Side-chain changes in a minibinder designed against thiosulfate sulfurtransferase like domain containing 1

The target was thiosulfate sulfurtransferase like domain containing 1, from Boreoeutheria.

Target sequence: MAGGSRAPSPAPTVSLPELRSLLASGQARLIDVRSREEVAAGTIPGALNIPVSELESALQMEPAAFQALYSAEKPKREDENLIFFCQVGKRGSQATQLARGLGYTGARNYAGAYREWLEKDG

Starting binder sequence: NKKRKKERKRLLKQKRKMKKGMKEFKKHSGKRAKSPKSKKTYKLLFRRFLEKFKEILKKLKKL

Here is the predicted structure of the unmutated complex.
Amino acid sequence: MAGGSRAPSPAPTVSLPELRSLLASGQARLIDVRSREEVAAGTIPGALNIPVSELESALQMEPAAFQALYSAEKPKREDENLIFFCQVGKRGSQATQLARGLGYTGARNYAGAYREWLEKDG
Amino acid sequence: NKKRKKERKRLLKQKRKMKKGMKEFKKHSGKRAKSPKSKKTYKLLFRRFLEKFKEILKKLKKL
Repeated sequence: MAGGSRAPSPAPTVSLPELRSLLASGQARLIDVRSREEVAAGTIPGALNIPVSELESALQMEPAAFQALYSAEKPKREDENLIFFCQVGKRGSQATQLARGLGYTGARNYAGAYREWLEKDG
Repeated sequence: NKKRKKERKRLLKQKRKMKKGMKEFKKHSGKRAKSPKSKKTYKLLFRRFLEKFKEILKKLKKL
């Protein structure tokens, strides 16, 4: 029986151990969806800041526009390790669901968020 | 000097990319303006494009 369930799947997550592994191997594409003010105080090394309020527009714009505005290559829909995070997890989950709805099926939420990262790595 | 000439070339390339990015952003606005929140975000992002463009021009002027 295919597709009979009406329950939506929760946004997939990544744990800190897995995130560490992906970062060490250079496989993670991190997006910090906190405000610019929050990120000015620090972020996970290598993360690109795209506040959640503008994320939908950022992922819908043409690659040339994205490169111009964010000074980084726009994520490809086939990217396997597109990882969103925020301060405590809520905006990261919202960002992940939004990205997956736009076709980024490899998008995941680092649910421990920046608070956990600072506690254990920072 | 050689360092300054290289930076000028980089900024001119960045300026051209910014113009292209702004044009493409504006061209596809209809598909992105589905809600009042989306429309507000579009306007704010275009303002950010203009701010970054002005910063590039300011840096070029100093070279």

All structures and binding effects described here were predicted by computation, and none was measured.

The first design introduced K17R/F25Y into the binder's first helix, where Lys17 grazed target Ala68 and Phe25 packed against target Met61 and Ala65. Next to its parent, the starting sequence, this variant was predicted to bind far worse. No reliable pose emerged, possibly because a tyrosine hydroxyl was poorly suited to that nonpolar patch.

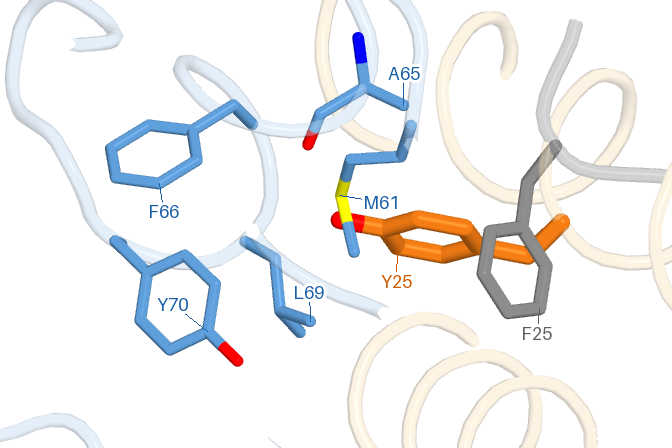
F25Y laid onto the parent's pose near target Met61, Ala65 and Leu69, with the old side chain gray, the new one orange and target residues blue. The close-ups each come from a single predicted structure, whose polar contacts are dashed; only those that persist from model to model count as bonds in the text.

K17E/E24S/L45Y again changed Lys17, along with Glu24, which rested on target Glu62, and Leu45, which lay in the second helix against target Glu54 and Leu69. When these changes were introduced, predicted binding declined sharply. The binder shifted, with Tyr45 against target Met61 and Leu69 and the other new residues barely reaching the target. The bulky ring may have displaced it.

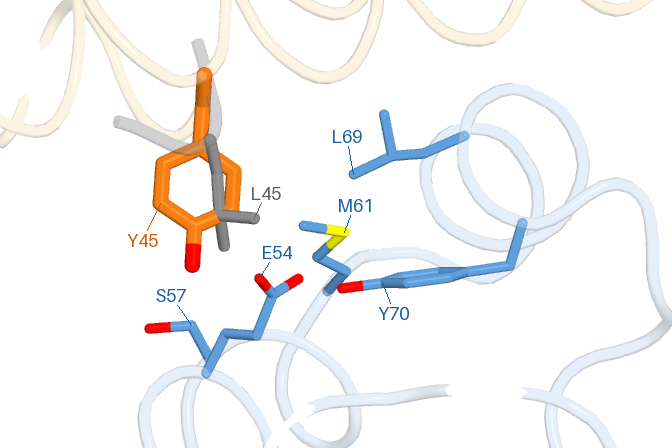
L45Y beside target Glu54, Met61 and Leu69.

M18L/L45F replaced Met18, which packed on target Ala68, together with Leu45. Modelled binding afterward was weaker. Leu18 kept its contact, and Phe45 added target Ser57 and Met61 to those of the leucine, so lost contacts did not explain the decline.

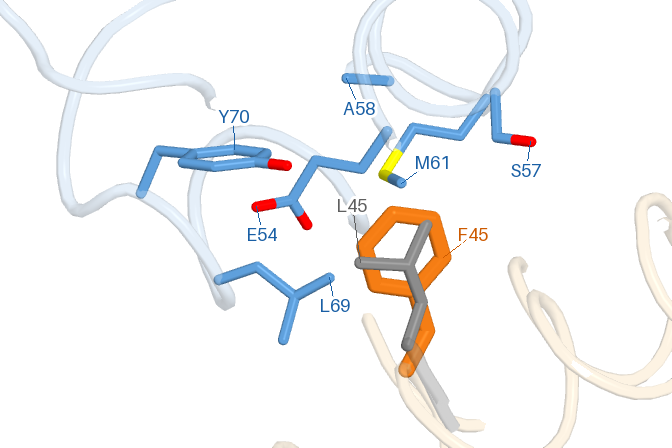
L45F among target Glu54, Ser57, Met61 and Leu69.

S38L/L45A/R48Q altered Ser38, which had no lasting contact, Leu45, and Arg48, which touched target Leu69 and the like-charged Arg36. The expected effect was much weaker binding. No dependable pose was found, perhaps because shortening both interface side chains removed too much packing.

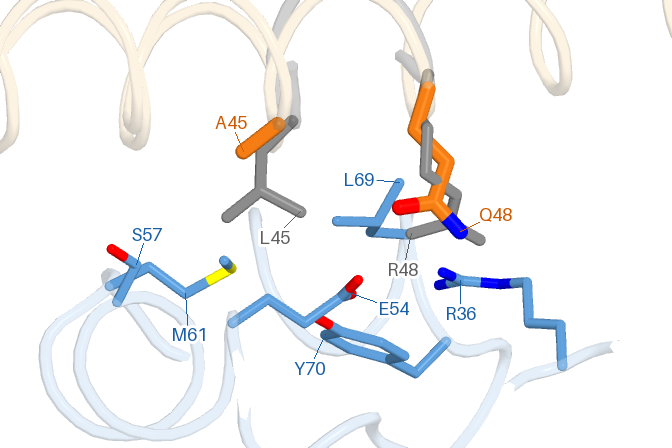
R48Q and L45A laid onto the parent's pose near target Arg36, Glu54 and Leu69.

In K2L/R32M, Lys2 had no stable contact and Arg32 only brushed target Gln60 and Met61. The variant was predicted to bind better than the parent and took its place. Neither new residue touched the target consistently, leaving the gain unexplained by contacts.

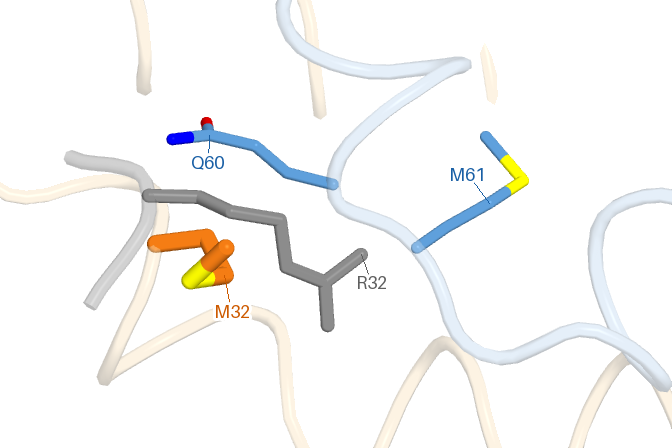
R32M near target Gln60 and Met61.

K20E/H28Q changed Lys20, which lay against target Ala64, and His28, which lay against target Glu62. With this pair, computed binding declined. Gln28 hydrogen-bonded to the backbone of target Gln60 and Glu62 and packed on Met61, but Glu20 lost contact and binder Phe25 left target Ala65. Placing an acid near target Glu62 may have outweighed the new bonds.

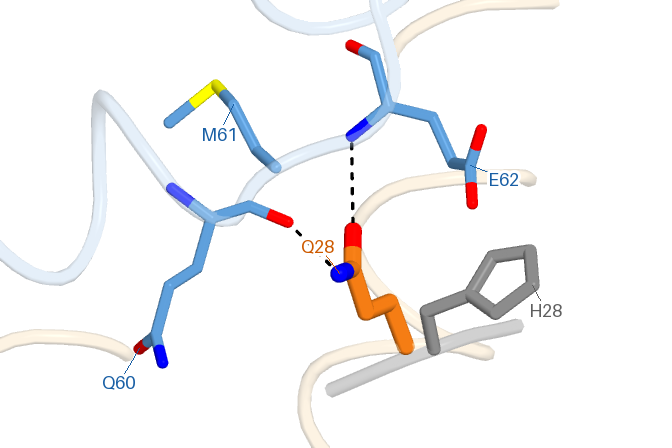
H28Q beside target Gln60, Met61 and Glu62.

M18V/M32R/F49Y involved Met18 on target Ala68, the noncontacting Met32, and Phe49, which covered target Ala65, Ala68 and Leu69. Predicted binding was weaker. Arg32 formed a salt bridge with target Glu62 and bonded to the Gln60 backbone, while Tyr49 kept its packing and bonded to the Ala65 backbone. However, Val18 scarcely reached Ala68 and binder Phe25 lost Ala65, suggesting that polar gains did not repay lost nonpolar packing.

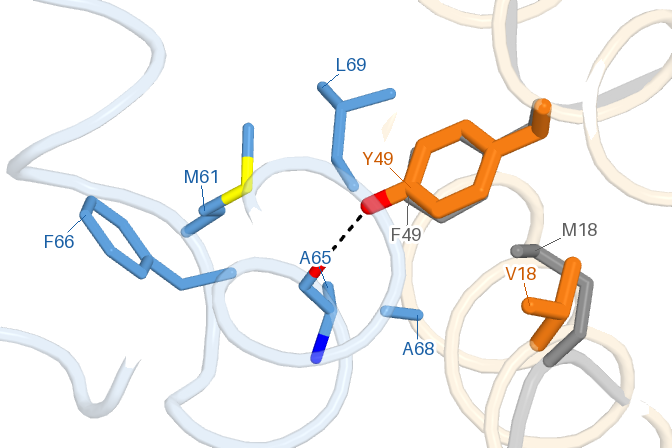
F49Y and M18V near target Ala65, Ala68 and Leu69.

Of the residues changed by S29R/T41Q/L50K, only Thr41 had a steady contact, with target Glu54. The predicted effect was stronger binding, and this design became the parent. Gln41 stayed on Glu54, and the other new residues stayed clear of the target. Binder Leu45 left target Leu69, but binder Lys52 gained hydrogen bonds to target Ser71 and the backbone of Ala68 and Leu69. A small reseating of the second helix may have helped.

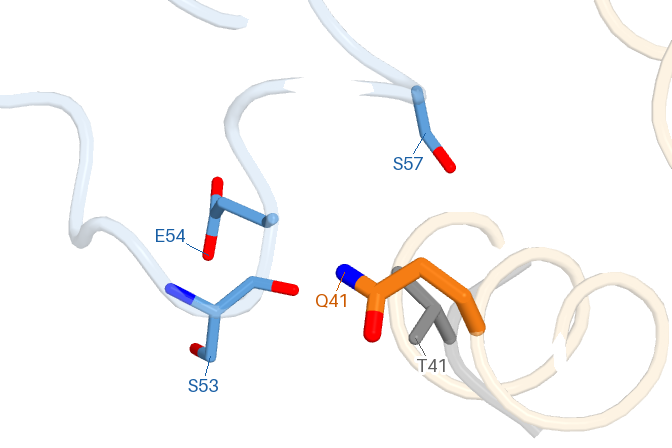
T41Q beside target Ser53, Glu54 and Ser57.

E24I/H28Q/K54A changed Glu24, now only grazing target Glu62 and Ala64, His28 on target Glu62, and the binder's noncontacting Lys54. Compared with the parent, the variant was predicted to bind better, and it was carried forward. Ile24 packed on Glu62, and Gln28 again bonded to the Gln60 and Glu62 backbone. Binder Gln41 gained hydrogen bonds to target Ser57, on which binder Leu45 now packed, although contacts from Lys20 to target Ala64 and Phe25 to target Ala65 were lost. H28Q had thus accompanied a decline when an acid was added nearby and a gain when one was removed, suggesting that local charge mattered.

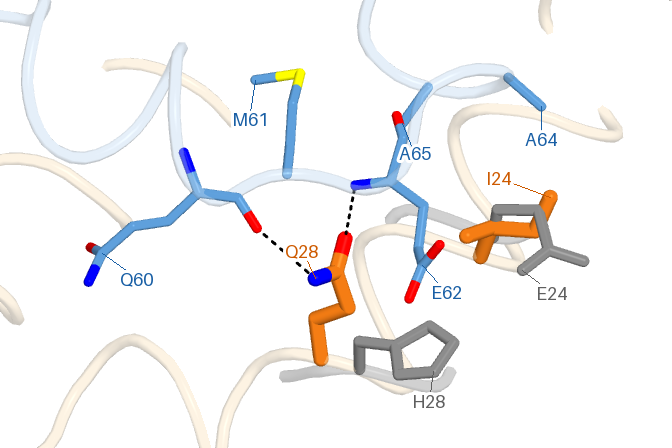
H28Q and E24I near target Gln60, Met61 and Glu62.

R10Q/M18T/L45I replaced the noncontacting Arg10, Met18 on target Ala68, and Leu45, now on target Glu54 and Ser57. Once these were introduced, modelled binding fell steeply. Thr18 hardly touched Ala68, and Ile45 exchanged Glu54 for target Met61. Branching close to the backbone may have suited neither site.

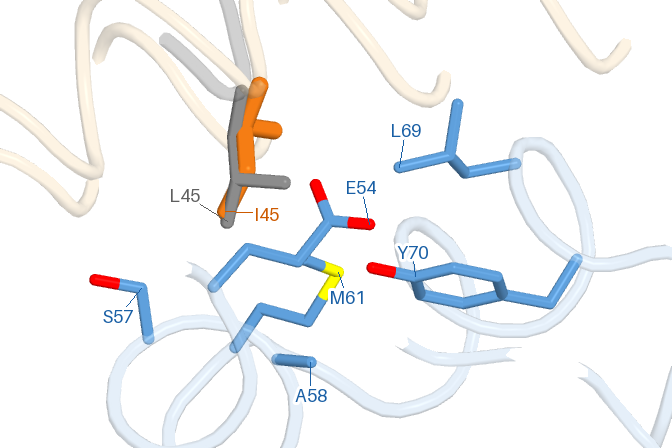
L45I among target Glu54, Ser57 and Met61.

I24E/L45Y restored glutamate where Ile24 packed on target Glu62 and revisited Leu45. Binding was predicted to be weaker. Tyr45 made extensive contacts, including hydrogen bonds to target Glu54, Tyr70 and the Ala58 backbone. Yet Glu24 left Glu62, and binder Phe25, Met32 and Gln41 lost contacts with target Met61, Gln60 and the Ser57 backbone, respectively. Despite gains elsewhere, the ring may have crowded its neighbours while the acid was repelled by Glu62.

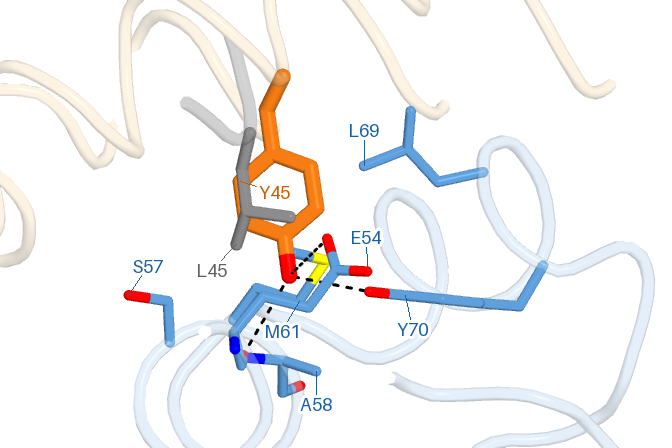
L45Y near target Glu54, Ala58 and Tyr70.

Q28L/Y42Q/R48Y changed the backbone-bonding Gln28, the noncontacting Tyr42, and Arg48, which by now formed a salt bridge with target Glu54. The expected result was far weaker binding. The complex had no reliable pose, plausibly because leucine could not make the hydrogen bonds nor tyrosine the salt bridge.

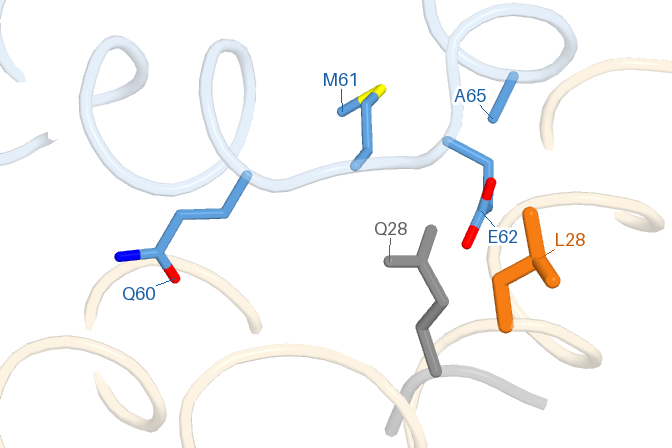
Q28L beside target Gln60, Met61 and Glu62.

I24F/L44Y/K52N replaced Ile24 on target Glu62, Leu44 at the edge of target Glu54, and Lys52, bonded to target Ala68, Leu69 and Ser71. Against the parent, the variant was computed to bind far worse. Phe24 added target Ala64 and Tyr44 remained peripheral, while Asn52 merely brushed Leu69, probably being too short to keep the lysine's bonds. Binder Gln41 also lost its bonds to target Ser57, and binder Leu45 left Glu54.

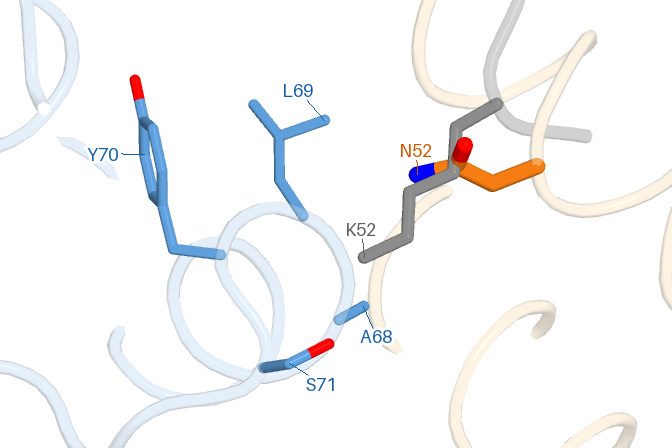
K52N near target Ala68, Leu69 and Ser71.

K37L/L45F paired a change at Lys37, which had no steady contact, with another at Leu45 on target Glu54 and Ser57. Predicted binding dropped markedly. Leu37 made no lasting contact, whereas Phe45 extended to target Met61 and Leu69, and binder Gln41 lost its bond to the Ser57 backbone. Again, a ring seemed to add contact at a neighbour's expense.

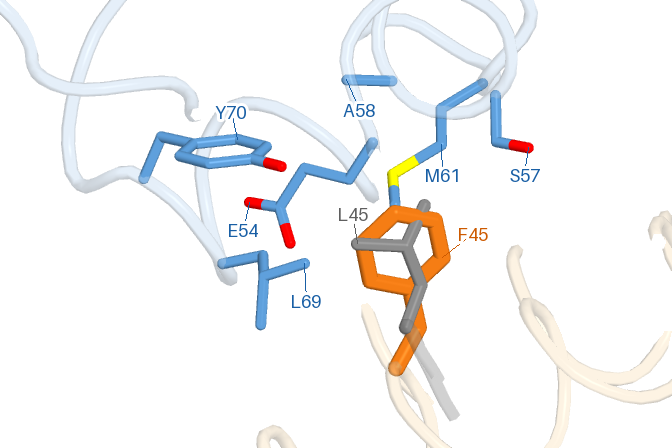
L45F beside target Glu54, Ser57, Met61 and Leu69.

Q28E/L45F/K52E combined that phenylalanine with changes to Gln28 and Lys52, both hydrogen-bonded to the target backbone. Modelled binding was much weaker, and no pose could be assigned with confidence. Charged glutamate cannot donate hydrogen bonds, and at position 28 it would have faced target Glu62.

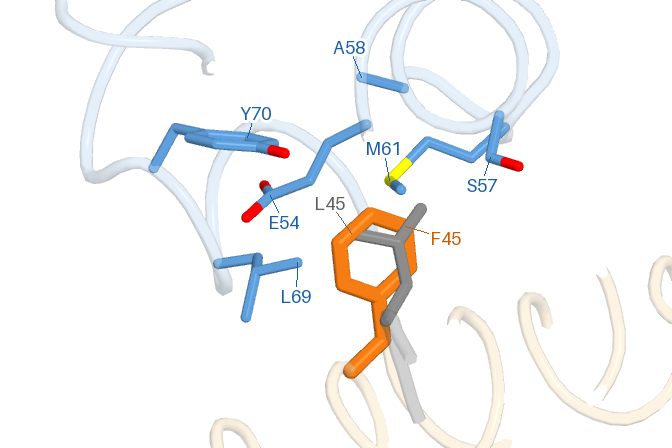
L45F near target Glu54, Ser57 and Tyr70.

F25W/R48E/F49L changed Phe25 on target Met61, Arg48 between target Arg36 and Glu54, and Phe49 on target Met61, Ala65 and Leu69. The predicted effect was a large loss of binding. Trp25 spread onto Ala65 and Leu69 and Glu48 paired with Arg36, but the Glu54 salt bridge disappeared and Leu49 left Met61 and Ala65. Binder Met18, Gln28 and Gln41 also lost contacts, so the reshaped hydrophobic cluster may have unsettled the wider interface.

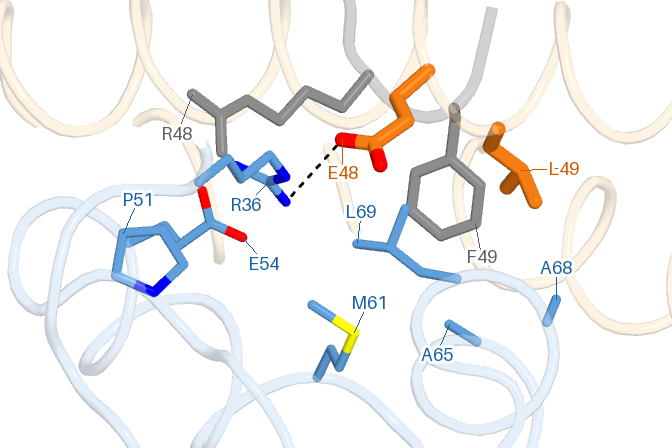
R48E and F49L near target Arg36, Glu54, Ala68 and Leu69.

I24L/K37D/L45E replaced Ile24 on target Glu62, the noncontacting Lys37, and Leu45 on target Glu54 and Ser57. Relative to the parent, this variant was expected to bind far worse. It gave no dependable pose, with repulsion between binder Glu45 and target Glu54 a plausible cause.

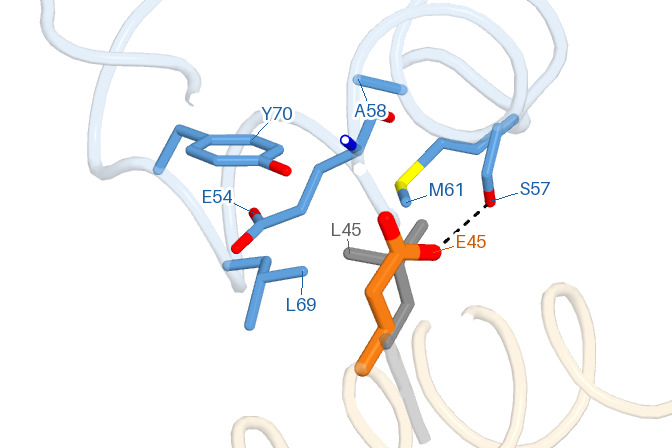
L45E beside target Glu54 and Ser57.

E7R/M18T/M32K changed the noncontacting Glu7, Met18 on target Ala68, and Met32, which in this parent packed on target Ser57, Gln60 and Met61. On their introduction, computed binding declined greatly. Arg7 and Lys32 had no steady contacts, Thr18 only grazed Ala68, and binder Gln28 and Gln41 lost some packing. The methionines had probably supplied useful nonpolar reach.

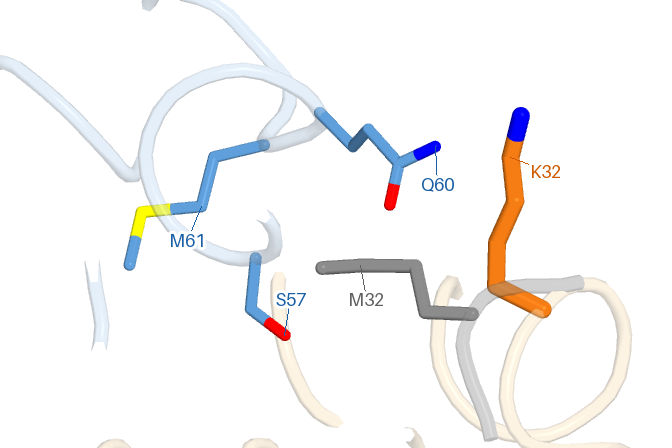
M32K near target Ser57, Gln60 and Met61.

Q28N/Q41Y/F49V altered Gln28 at the target's Gln60 and Glu62 backbone, Gln41 at target Ser53, Glu54 and Ser57, and Phe49 on the nonpolar patch. Predicted binding was far weaker, without a reliable pose. Asparagine may have been too short, tyrosine too bulky or valine too small, and their effects could not be separated.

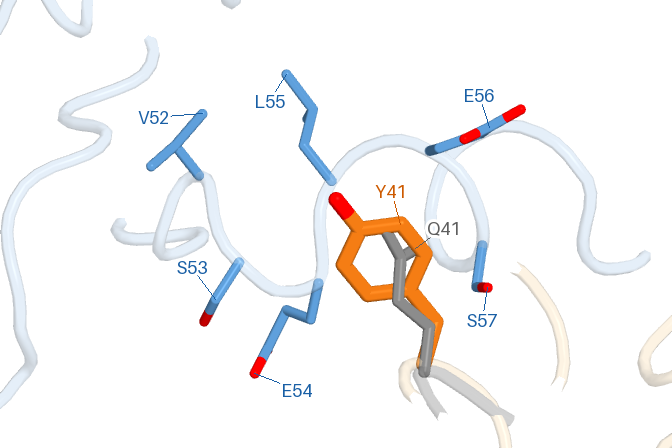
Q41Y laid onto the parent's pose near target Ser53, Glu54 and Ser57.

The best design therefore combined K2L/R32M, S29R/T41Q/L50K and E24I/H28Q/K54A. It had a confidently modelled interface and was predicted to bind far better than the starting sequence.

Best binder sequence: NLKRKKERKRLLKQKRKMKKGMKIFKKQRGKMAKSPKSKKQYKLLFRRFKEKFAEILKKLKKL

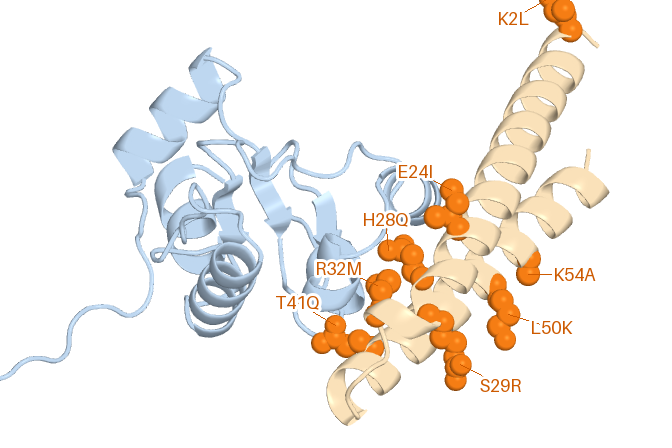
The final complex, with the target pale blue, the binder pale orange and side chains that differ from the start as orange spheres.

Because changes always came in groups, preferences at single positions remained inferences. The predictions favored a hydrophobic binder face, with Phe25 and Phe49 over the patch formed by target Met61, Ala65 and Leu69, Met18 reaching target Ala68, and Met32 on target Ser57, Gln60 and Met61. Around it, they favored long hydrogen-bond donors: Gln28 for the backbone of target Gln60 and Glu62, Gln41 for target Ser57, and Lys52 for target Ser71 and the preceding backbone. Near the target's acids, they favored nonpolar Ile24 against Glu62, and Leu45 and positively charged Arg48 against Glu54. They disfavored acids facing those glutamates and shorter side chains at binder positions 18, 49 and 52. Every design that replaced Leu45 was predicted to bind worse, even when an aromatic ring there touched more of the target.